Side-chain replacements in a nanobody against a Nannocystis SCP-2 protein

The site on this target, an SCP-2 sterol transfer family protein from Nannocystis, posed a problem of mixed chemistry. Its strands and loops placed tryptophans and a proline beside a lysine, a glutamate and accessible backbone groups. A binder had to cover the nonpolar rings while leaving their polar neighbours either paired or in water.

Target sequence: MNVQRFFNEDLPAALRRNPTGAAEIGGTYQFRISGPGGGEWWVEVTRTKTGVWQGYWPGAQCELAIDSADFKSLVTGDPDMADALATTGRLVVMGSKSLVARVGMLSQL

Starting nanobody: QLQLVESGGGLVQAGGSMRLSCAASRNIADLLVGWHRQAPGKQRELVAKIYGTDTDYADSVKGRFTISRDNTKNTVYLQMNSLKVEDTAVYYCAAADDSSGLLYWGQGTQVTVSS

In silico complex, binder last:
């Protein structure tokens, strides 16, 4: 899994192919990915607007800070991975923690 | 590239009104546009956002502020009524642009609310 390709290519394409599935996931997300291949992305998935943009925009319902290796584990791992990473300080979540569980669903679109 | 220029800030007494403008260098029809603010010593926060006719507001400004847009002028507005001293901040326009895949920021405009 490549973080740059995921946010810049795969996820945008999946949102275009399956807007109904994206809207069912729902939410606004700010990702802050550190380490090799990292960056910052805003992801919006609602019935009226879906998209992925590179940059930082405050006010997301869920903001996640994580390094690139741990992000790969988060999106490919078990549903409990978010709790494990948060407990060890490797995932920092601001805002809605219930939306963290939906990050894996974004990757499976 | 997208350029965003804020205007309309200044000094206003508490209870007063002010309208901010965000002029975009190109068509705004496919932009998700937001107003943000940063008070001294605080983090920048989202105040309001608009896409098409859909709007959303921070709880602290609901009922007092209104975001709107005029596509013929490529401009997004923030009407601020019943202003409070706590509304004092630099206000920034920001946009999420589908064509570039990037977020853009204006340079900001100062709003100062005096008691």
């Amino acid at each position: 899994m490549n973080v740059q390709r995921f946010f810049n290519e795969d996820l945008p394409a999946a949102l275009r192919r399956n807007p109904t599935g994206a809207a069912e996931i729902g939410g606004t997300y700010q990702f802050r990915i550190s380490g090799p291949g990292g960056g910052e992305w805003w992801v919006e998935v609602t019935r009226t607007k879906t998209g992925v943009w590179q940059g930082y925009w405050p006010g997301a319902q869920c903001e996640l800070a994580i390094d690139s290796a741990d992000f790969k584990s988060l999106v490919t791992g078990d549903p409990d991975m978010a709790d494990a990473l948060a407990t060890t300080g490797r995932l920092v979540v601001m805002g809605s923690k219930s939306l963290v569980a939906r990050v894996g669903m974004l990757s499976q679109l | 590239q997208l350029q965003l220029v804020e205007s309309g800030g200044g000094l206003v007494q508490a209870g007063g009104s002010m309208r901010l403008s965000c002029a975009a260098s190109r068509n705004i029809a496919d932009l998700l546009v937001g107003w943000h603010r940063q008070a001294p010593g605080k983090q920048r926060e989202l105040v309001a956002k608009i896409y098409g006719t859909d709007t959303d507001y921070a709880d602290s400004v609901k009922g007092r502020f209104t975001i709107s847009r005029d596509n013929t002028k490529n401009t997004v507005y923030l009407q601020m009524n019943s202003l409070k001293v706590e509304d004092t901040a630099v206000y920034y326009c920001a946009a999420a642009d589908d064509s570039s895949g990037l977020l853009y920021w204006g340079q900001g405009t100062q709003v100062t609310v005096s008691s």

All structures and outcomes here came from computed interfaces, and no affinity was measured. Residues are numbered sequentially along each chain, without an antibody numbering scheme.

In the starting model, the nanobody's CDR3 ran along target residues W53 to W57. The ring of target W57 lay against binder L32 from CDR1, A94, A96 and L103 from CDR3, and H36 and W105 from the framework. In CDR2, binder D54 hydrogen-bonded to target T48, and binder K49 formed a salt bridge with target E44. The target had a K49 of its own, in the loop beside T48. A script chose the replacements and made each in the best design so far, called the parent sequence below.

1. D98L replaced a CDR3 aspartate that formed a salt bridge with target K49 and a hydrogen bond with target W53. Predicted binding was greatly reduced, and the variant could not be placed reliably on the target. Leucine has roughly the shape of aspartate but neither its charge nor its hydrogen-bond acceptors, so the loss of those polar interactions was the likely cause.

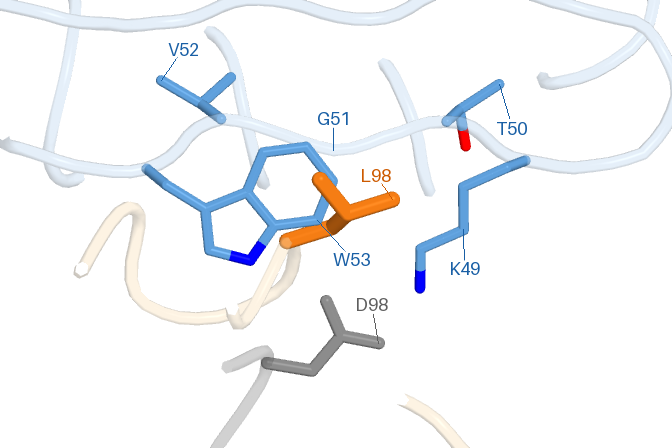
D98L laid onto the parent's pose, with the old side chain in gray, the new one in orange, and target residues K49 to W53 in blue. These views use one predicted model apiece and draw its polar contacts as dashes; a bond that most other predictions lack is treated as absent in the text.

2. D98T put a small hydroxyl-bearing side chain in place of the same aspartate, the partner of target K49 and W53. This variant came out far behind in the prediction, with no well-defined binding mode. Threonine can form hydrogen bonds but offers a lysine no countercharge, which suggested that polarity alone was insufficient.

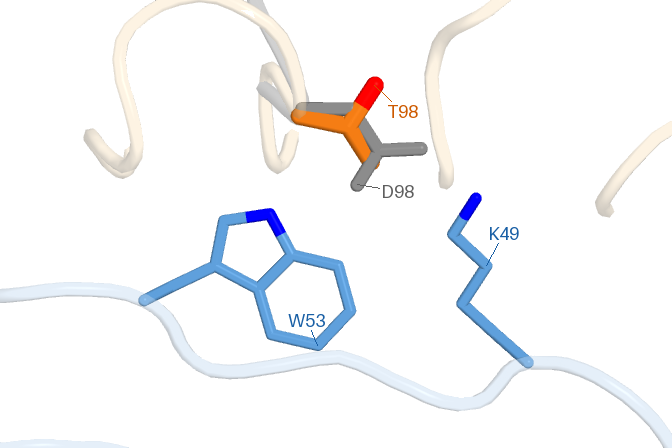
D98T beside target K49 and W53.

3. D98V exchanged the carboxylate linking target K49 and W53 for a compact, branched hydrocarbon. The modelled interface deteriorated severely, and the nanobody's position became uncertain. Valine's side chain could make neither of the aspartate's polar interactions, and being smaller than leucine apparently did nothing to compensate.

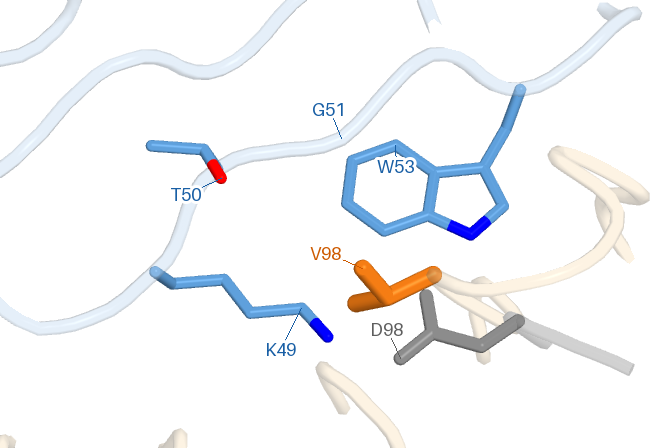
D98V superimposed on the parent's pose, near target K49, T50, G51 and W53.

4. A96I enlarged a CDR3 alanine whose methyl group rested against target W53 and W57. The replacement was predicted to weaken binding greatly, and no dependable complex emerged. The alanine probably occupied a tight space by the indole rings, where added bulk would hold the loop away from the target.

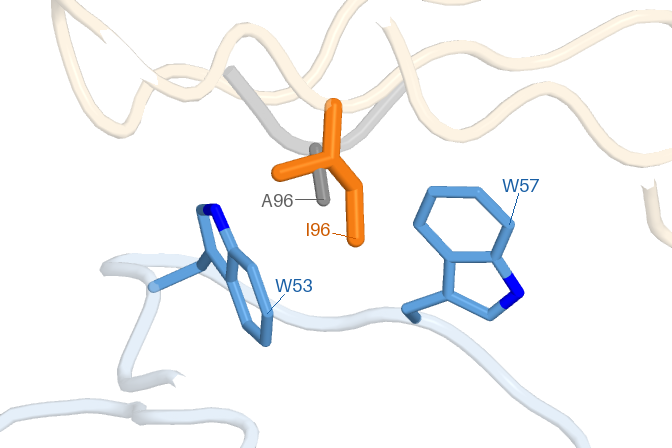
A96I with target W53 and W57.

5. G101M added a long, flexible side chain to a CDR3 glycine whose backbone hydrogen-bonded to the backbone of target Q54. Predicted binding was essentially unchanged, and the parent sequence kept its glycine. The methionine preserved the backbone bond and reached target N8 and P12. That extra contact may have been too peripheral to repay the cost of ordering a flexible side chain.

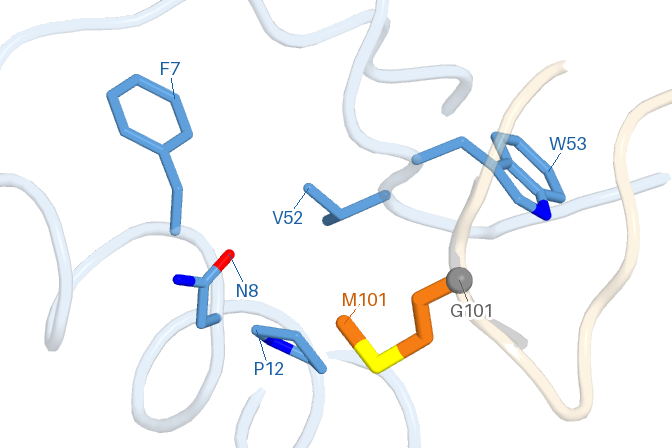
G101M among target F7, N8, P12, V52 and W53.

6. L102I moved the branch point of a CDR3 leucine that lay against target Q54. The variant came out about level in the prediction and was not carried forward. Isoleucine only grazed target W53 and Q54, so the leucine's closer packing had probably contributed little.

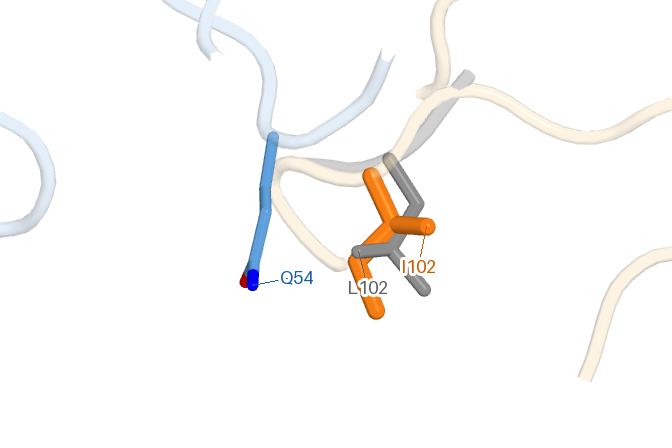
L102I next to target Q54.

7. L103Y introduced an aromatic ring at a CDR3 leucine that contacted target W53, G55, Y56 and W57 and shared a backbone hydrogen bond with target Q54. The replacement was expected to reduce affinity sharply, and the model gave no trustworthy arrangement of the chains. Tyrosine is longer and more rigid than leucine and ends in a hydroxyl, so it may have fitted this nonpolar surface poorly.

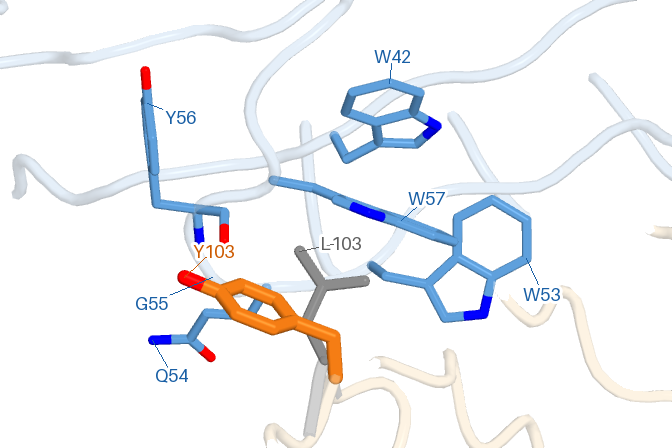
L103Y laid onto the parent's pose, with target W42 and W53 to W57.

8. D30E lengthened by one methylene a CDR1 aspartate that made only glancing contact with target K49. The modelled interface was about as good as before, and D30 stayed. The glutamate found no persistent partner on the target, which suggested that a longer reach was not enough to establish a salt bridge from here.

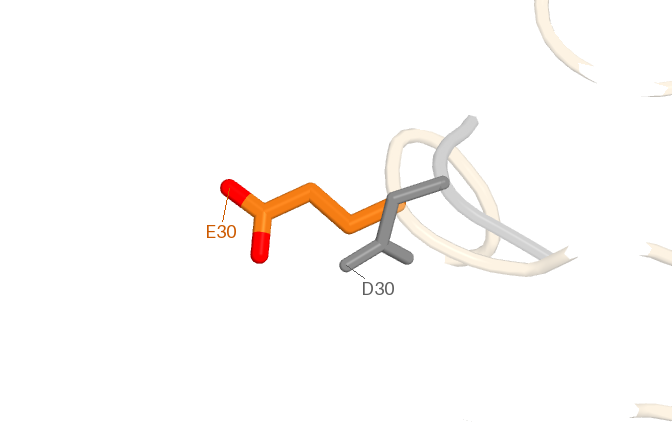
D30E, with no target residue near enough to be drawn.

9. D98Y placed a phenol ring where the CDR3 aspartate paired with target K49 and hydrogen-bonded to target W53. Predicted binding was much reduced, and the docking was unresolved. In principle tyrosine can stack on a tryptophan or present its face to a lysine, but there was no evidence for either. Neutral side chains of quite different sizes had now all fared poorly, pointing to the carboxylate as the important feature.

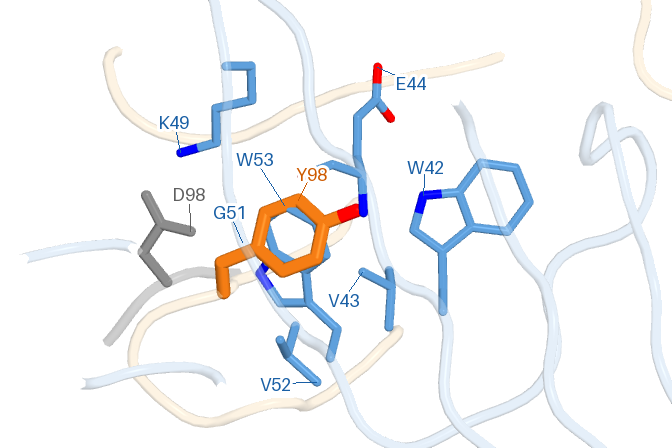
D98Y overlaid on the parent's pose, among target residues including W42, E44, K49 and W53.

10. Y51A removed the ring of a CDR2 tyrosine that leaned on target K49. The modelled interface improved, and this variant became the parent sequence. The alanine only brushed target T48 and K49, but binder D30 gained a backbone hydrogen bond with target K49 and binder L32 gained contact with target E44, while binder A96 lost its contact with target W57. The tyrosine may have acted as a spacer whose removal let CDR1 settle closer.

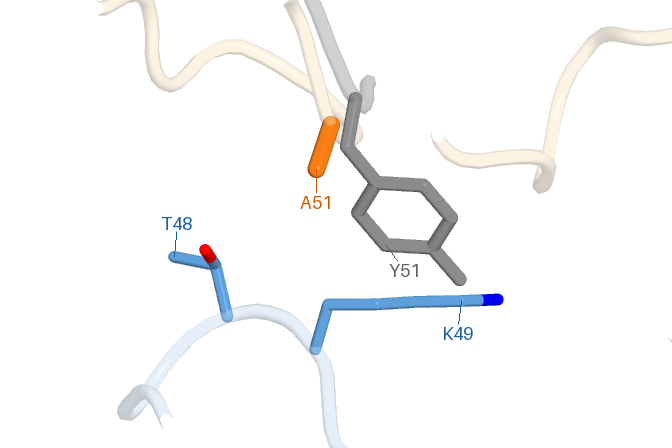
Y51A beside target T48 and K49.

11. L102K put a positive charge in place of the CDR3 leucine that rested on target Q54. The replacement was predicted to strengthen binding and joined Y51A in the parent sequence. The lysine made only marginal contact with target W53 and Q54, and a backbone hydrogen bond between binder D97 and target W53 disappeared, so the contacts did not explain the gain. Possibly the position was exposed enough to favor a well-hydrated side chain.

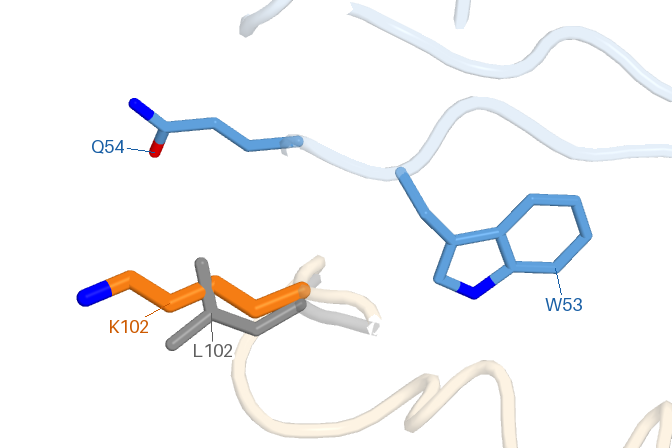
L102K near target W53 and Q54.

12. A96V added two methyl groups to the CDR3 alanine, which in this parent sequence sat against target W53. The variant fell far behind in the prediction and had no reliably defined orientation on the target. Together with the isoleucine result, this suggested that even a modest enlargement exceeded the available room.

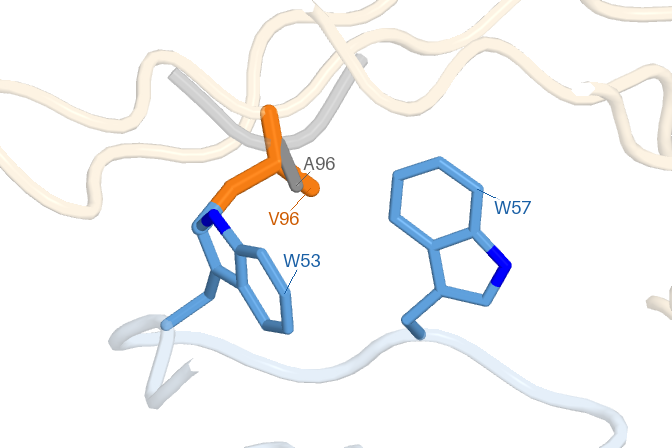
A96V alongside target W53 and W57.

13. L103N substituted an amide of similar size for the leucine that covered target W53 and G55 to W57 and bonded through its backbone to target Q54. Predicted binding was severely reduced, leaving no credible pose to inspect. An amide would be costly to dehydrate against this largely nonpolar patch. Taken with the tyrosine variant, the result implied that both the shape and the hydrophobicity of leucine mattered.

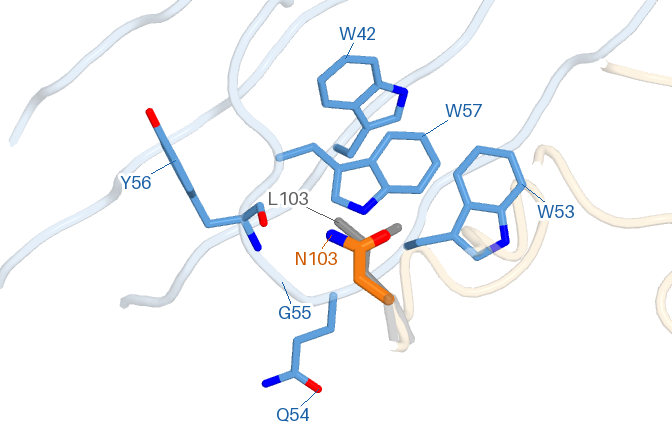
L103N superimposed on the parent's pose, with target W42 and W53 to W57.

14. L31D introduced a carboxylate at a CDR1 leucine that lay just within reach of target K49. Expected affinity stayed about the same, and the leucine was retained. The aspartate touched that lysine just as lightly and formed no salt bridge. An opposite charge nearby apparently offered little without the geometry to pair with it.

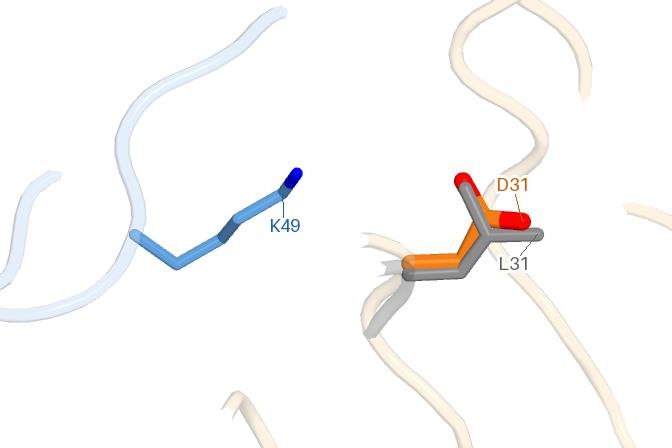
L31D near target K49.

15. A96L gave the alanine beside target W53 a larger side chain, branched farther from the backbone than valine or isoleucine. The modelled interface deteriorated markedly. This time a pose was obtained, with the leucine against target W42, W53 and W57. Binder H36 gained a hydrogen bond to target W57 and binder D97 a backbone hydrogen bond to target W53, but binder L103 lost its packing against that same W53. The new leucine probably competed with L103 for space, and the added contacts did not make up for the disturbance.

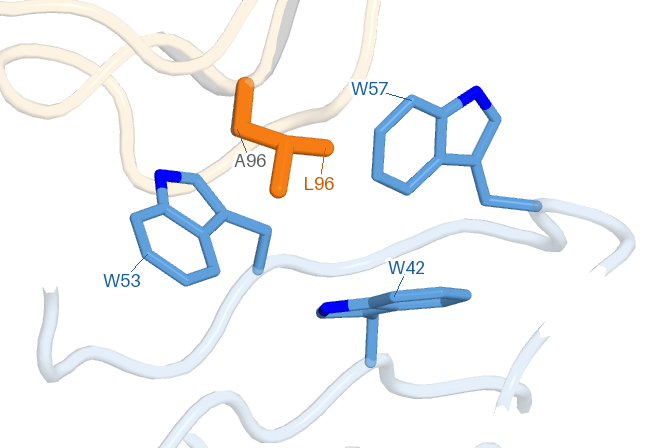
A96L among target W42, W53 and W57.

16. K102Q exchanged the CDR3 lysine, which skimmed target W53 and Q54, for a neutral polar residue. Predicted binding was effectively unchanged, so the lysine remained. Glutamine made the same faint contacts. Its parity with lysine suggested that the earlier gain owed more to replacing a hydrophobic side chain with a polar one than to positive charge.

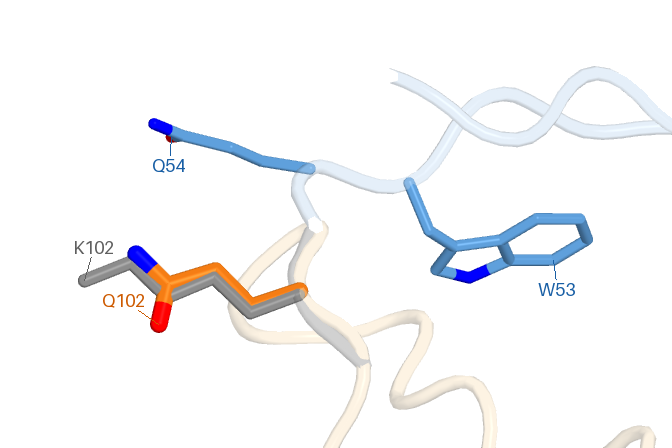
K102Q beside target W53 and Q54.

17. A51F placed a phenyl ring on the CDR2 alanine, which by now lay against target K49. The replacement was expected to reduce affinity substantially. Phenylalanine packed against target T48 and K49, and binder A96 regained contact with target W57, but the backbone hydrogen bond between binder D30 and target K49 was lost. This partly reversed the changes seen with Y51A, supporting the idea that a ring here, with or without a hydroxyl, obstructed a better seating.

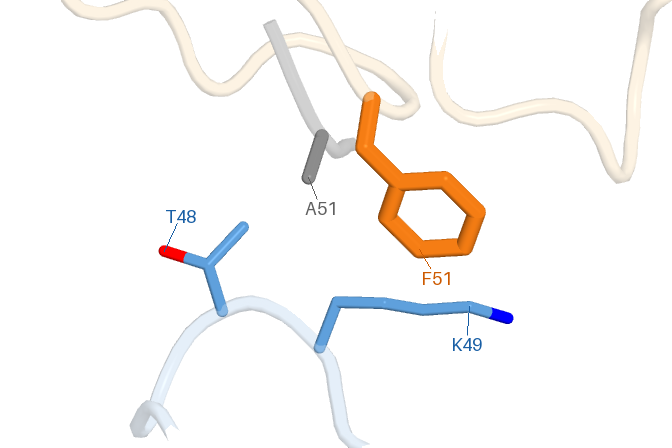
A51F with target T48 and K49.

18. A95W introduced a bulky indole at a CDR3 alanine that scarcely contacted target W57. The variant came out ahead in the prediction and was kept. The tryptophan itself still made only slight contact with target W57. Elsewhere, binder L32 gained packing against target W53, binder framework residue L46 against target G59, and binder K49 against target W42. The benefit was therefore probably indirect, perhaps through packing within the nanobody that adjusted how its binding face met the target.

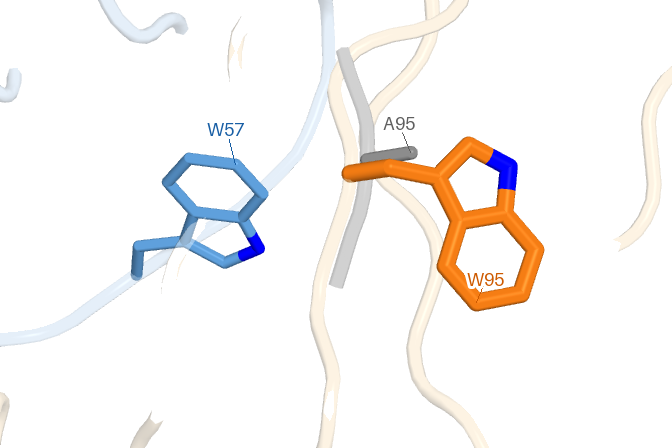
A95W near target W57.

The best design overall carried Y51A/A95W/L102K and came out far ahead of the starting nanobody in the prediction, with a confidently modelled interface.

Final nanobody: QLQLVESGGGLVQAGGSMRLSCAASRNIADLLVGWHRQAPGKQRELVAKIAGTDTDYADSVKGRFTISRDNTKNTVYLQMNSLKVEDTAVYYCAWADDSSGKLYWGQGTQVTVSS

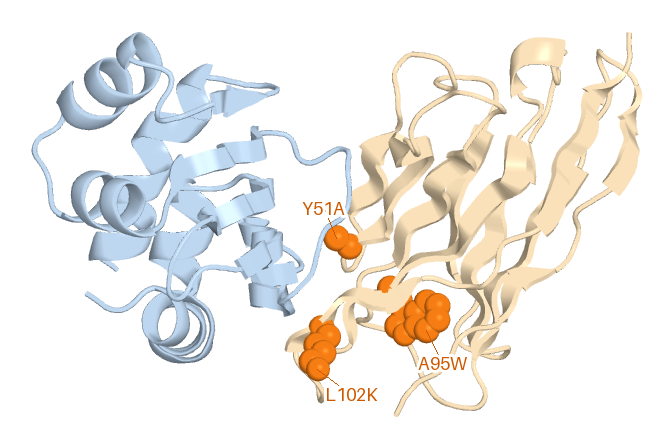
The whole final complex, with the target in pale blue, the binder in pale orange, and the side chains that differ from the start as orange spheres.

For this target, the predictions favored a binder whose CDR3 fitted closely against target W53 and W57. Binder position 98 needed its aspartate, paired with target K49 and hydrogen-bonded to target W53. Position 96 needed the small size of alanine, and position 103 the medium-sized aliphatic side chain of leucine. Backbone hydrogen bonds from binder G101 and L103 to target Q54 aligned the loop with the target strand. Around this core, binder L32, H36, A94 and W105 covered target W57, binder K49 paired with target E44, and binder A51, T53 and D54 hydrogen-bonded with target T48. Apart from position 51, these surrounding residues were never varied, so their importance was inferred from the structure alone.

Outside the core, the predictions favored a small residue at binder position 51, a polar one such as lysine or glutamine at 102, and tryptophan over alanine at 95, although none of these side chains made extensive contact with the target. They were indifferent to the replacements tried at binder positions 30, 31 and 101. The changes to avoid were removing the charge at 98, enlarging 96, putting a polar amide or a phenol at 103, and placing an aromatic ring at 51. Throughout, a side chain's own contacts were a poor guide to predicted binding unless the fit of the rest of the interface was considered with them.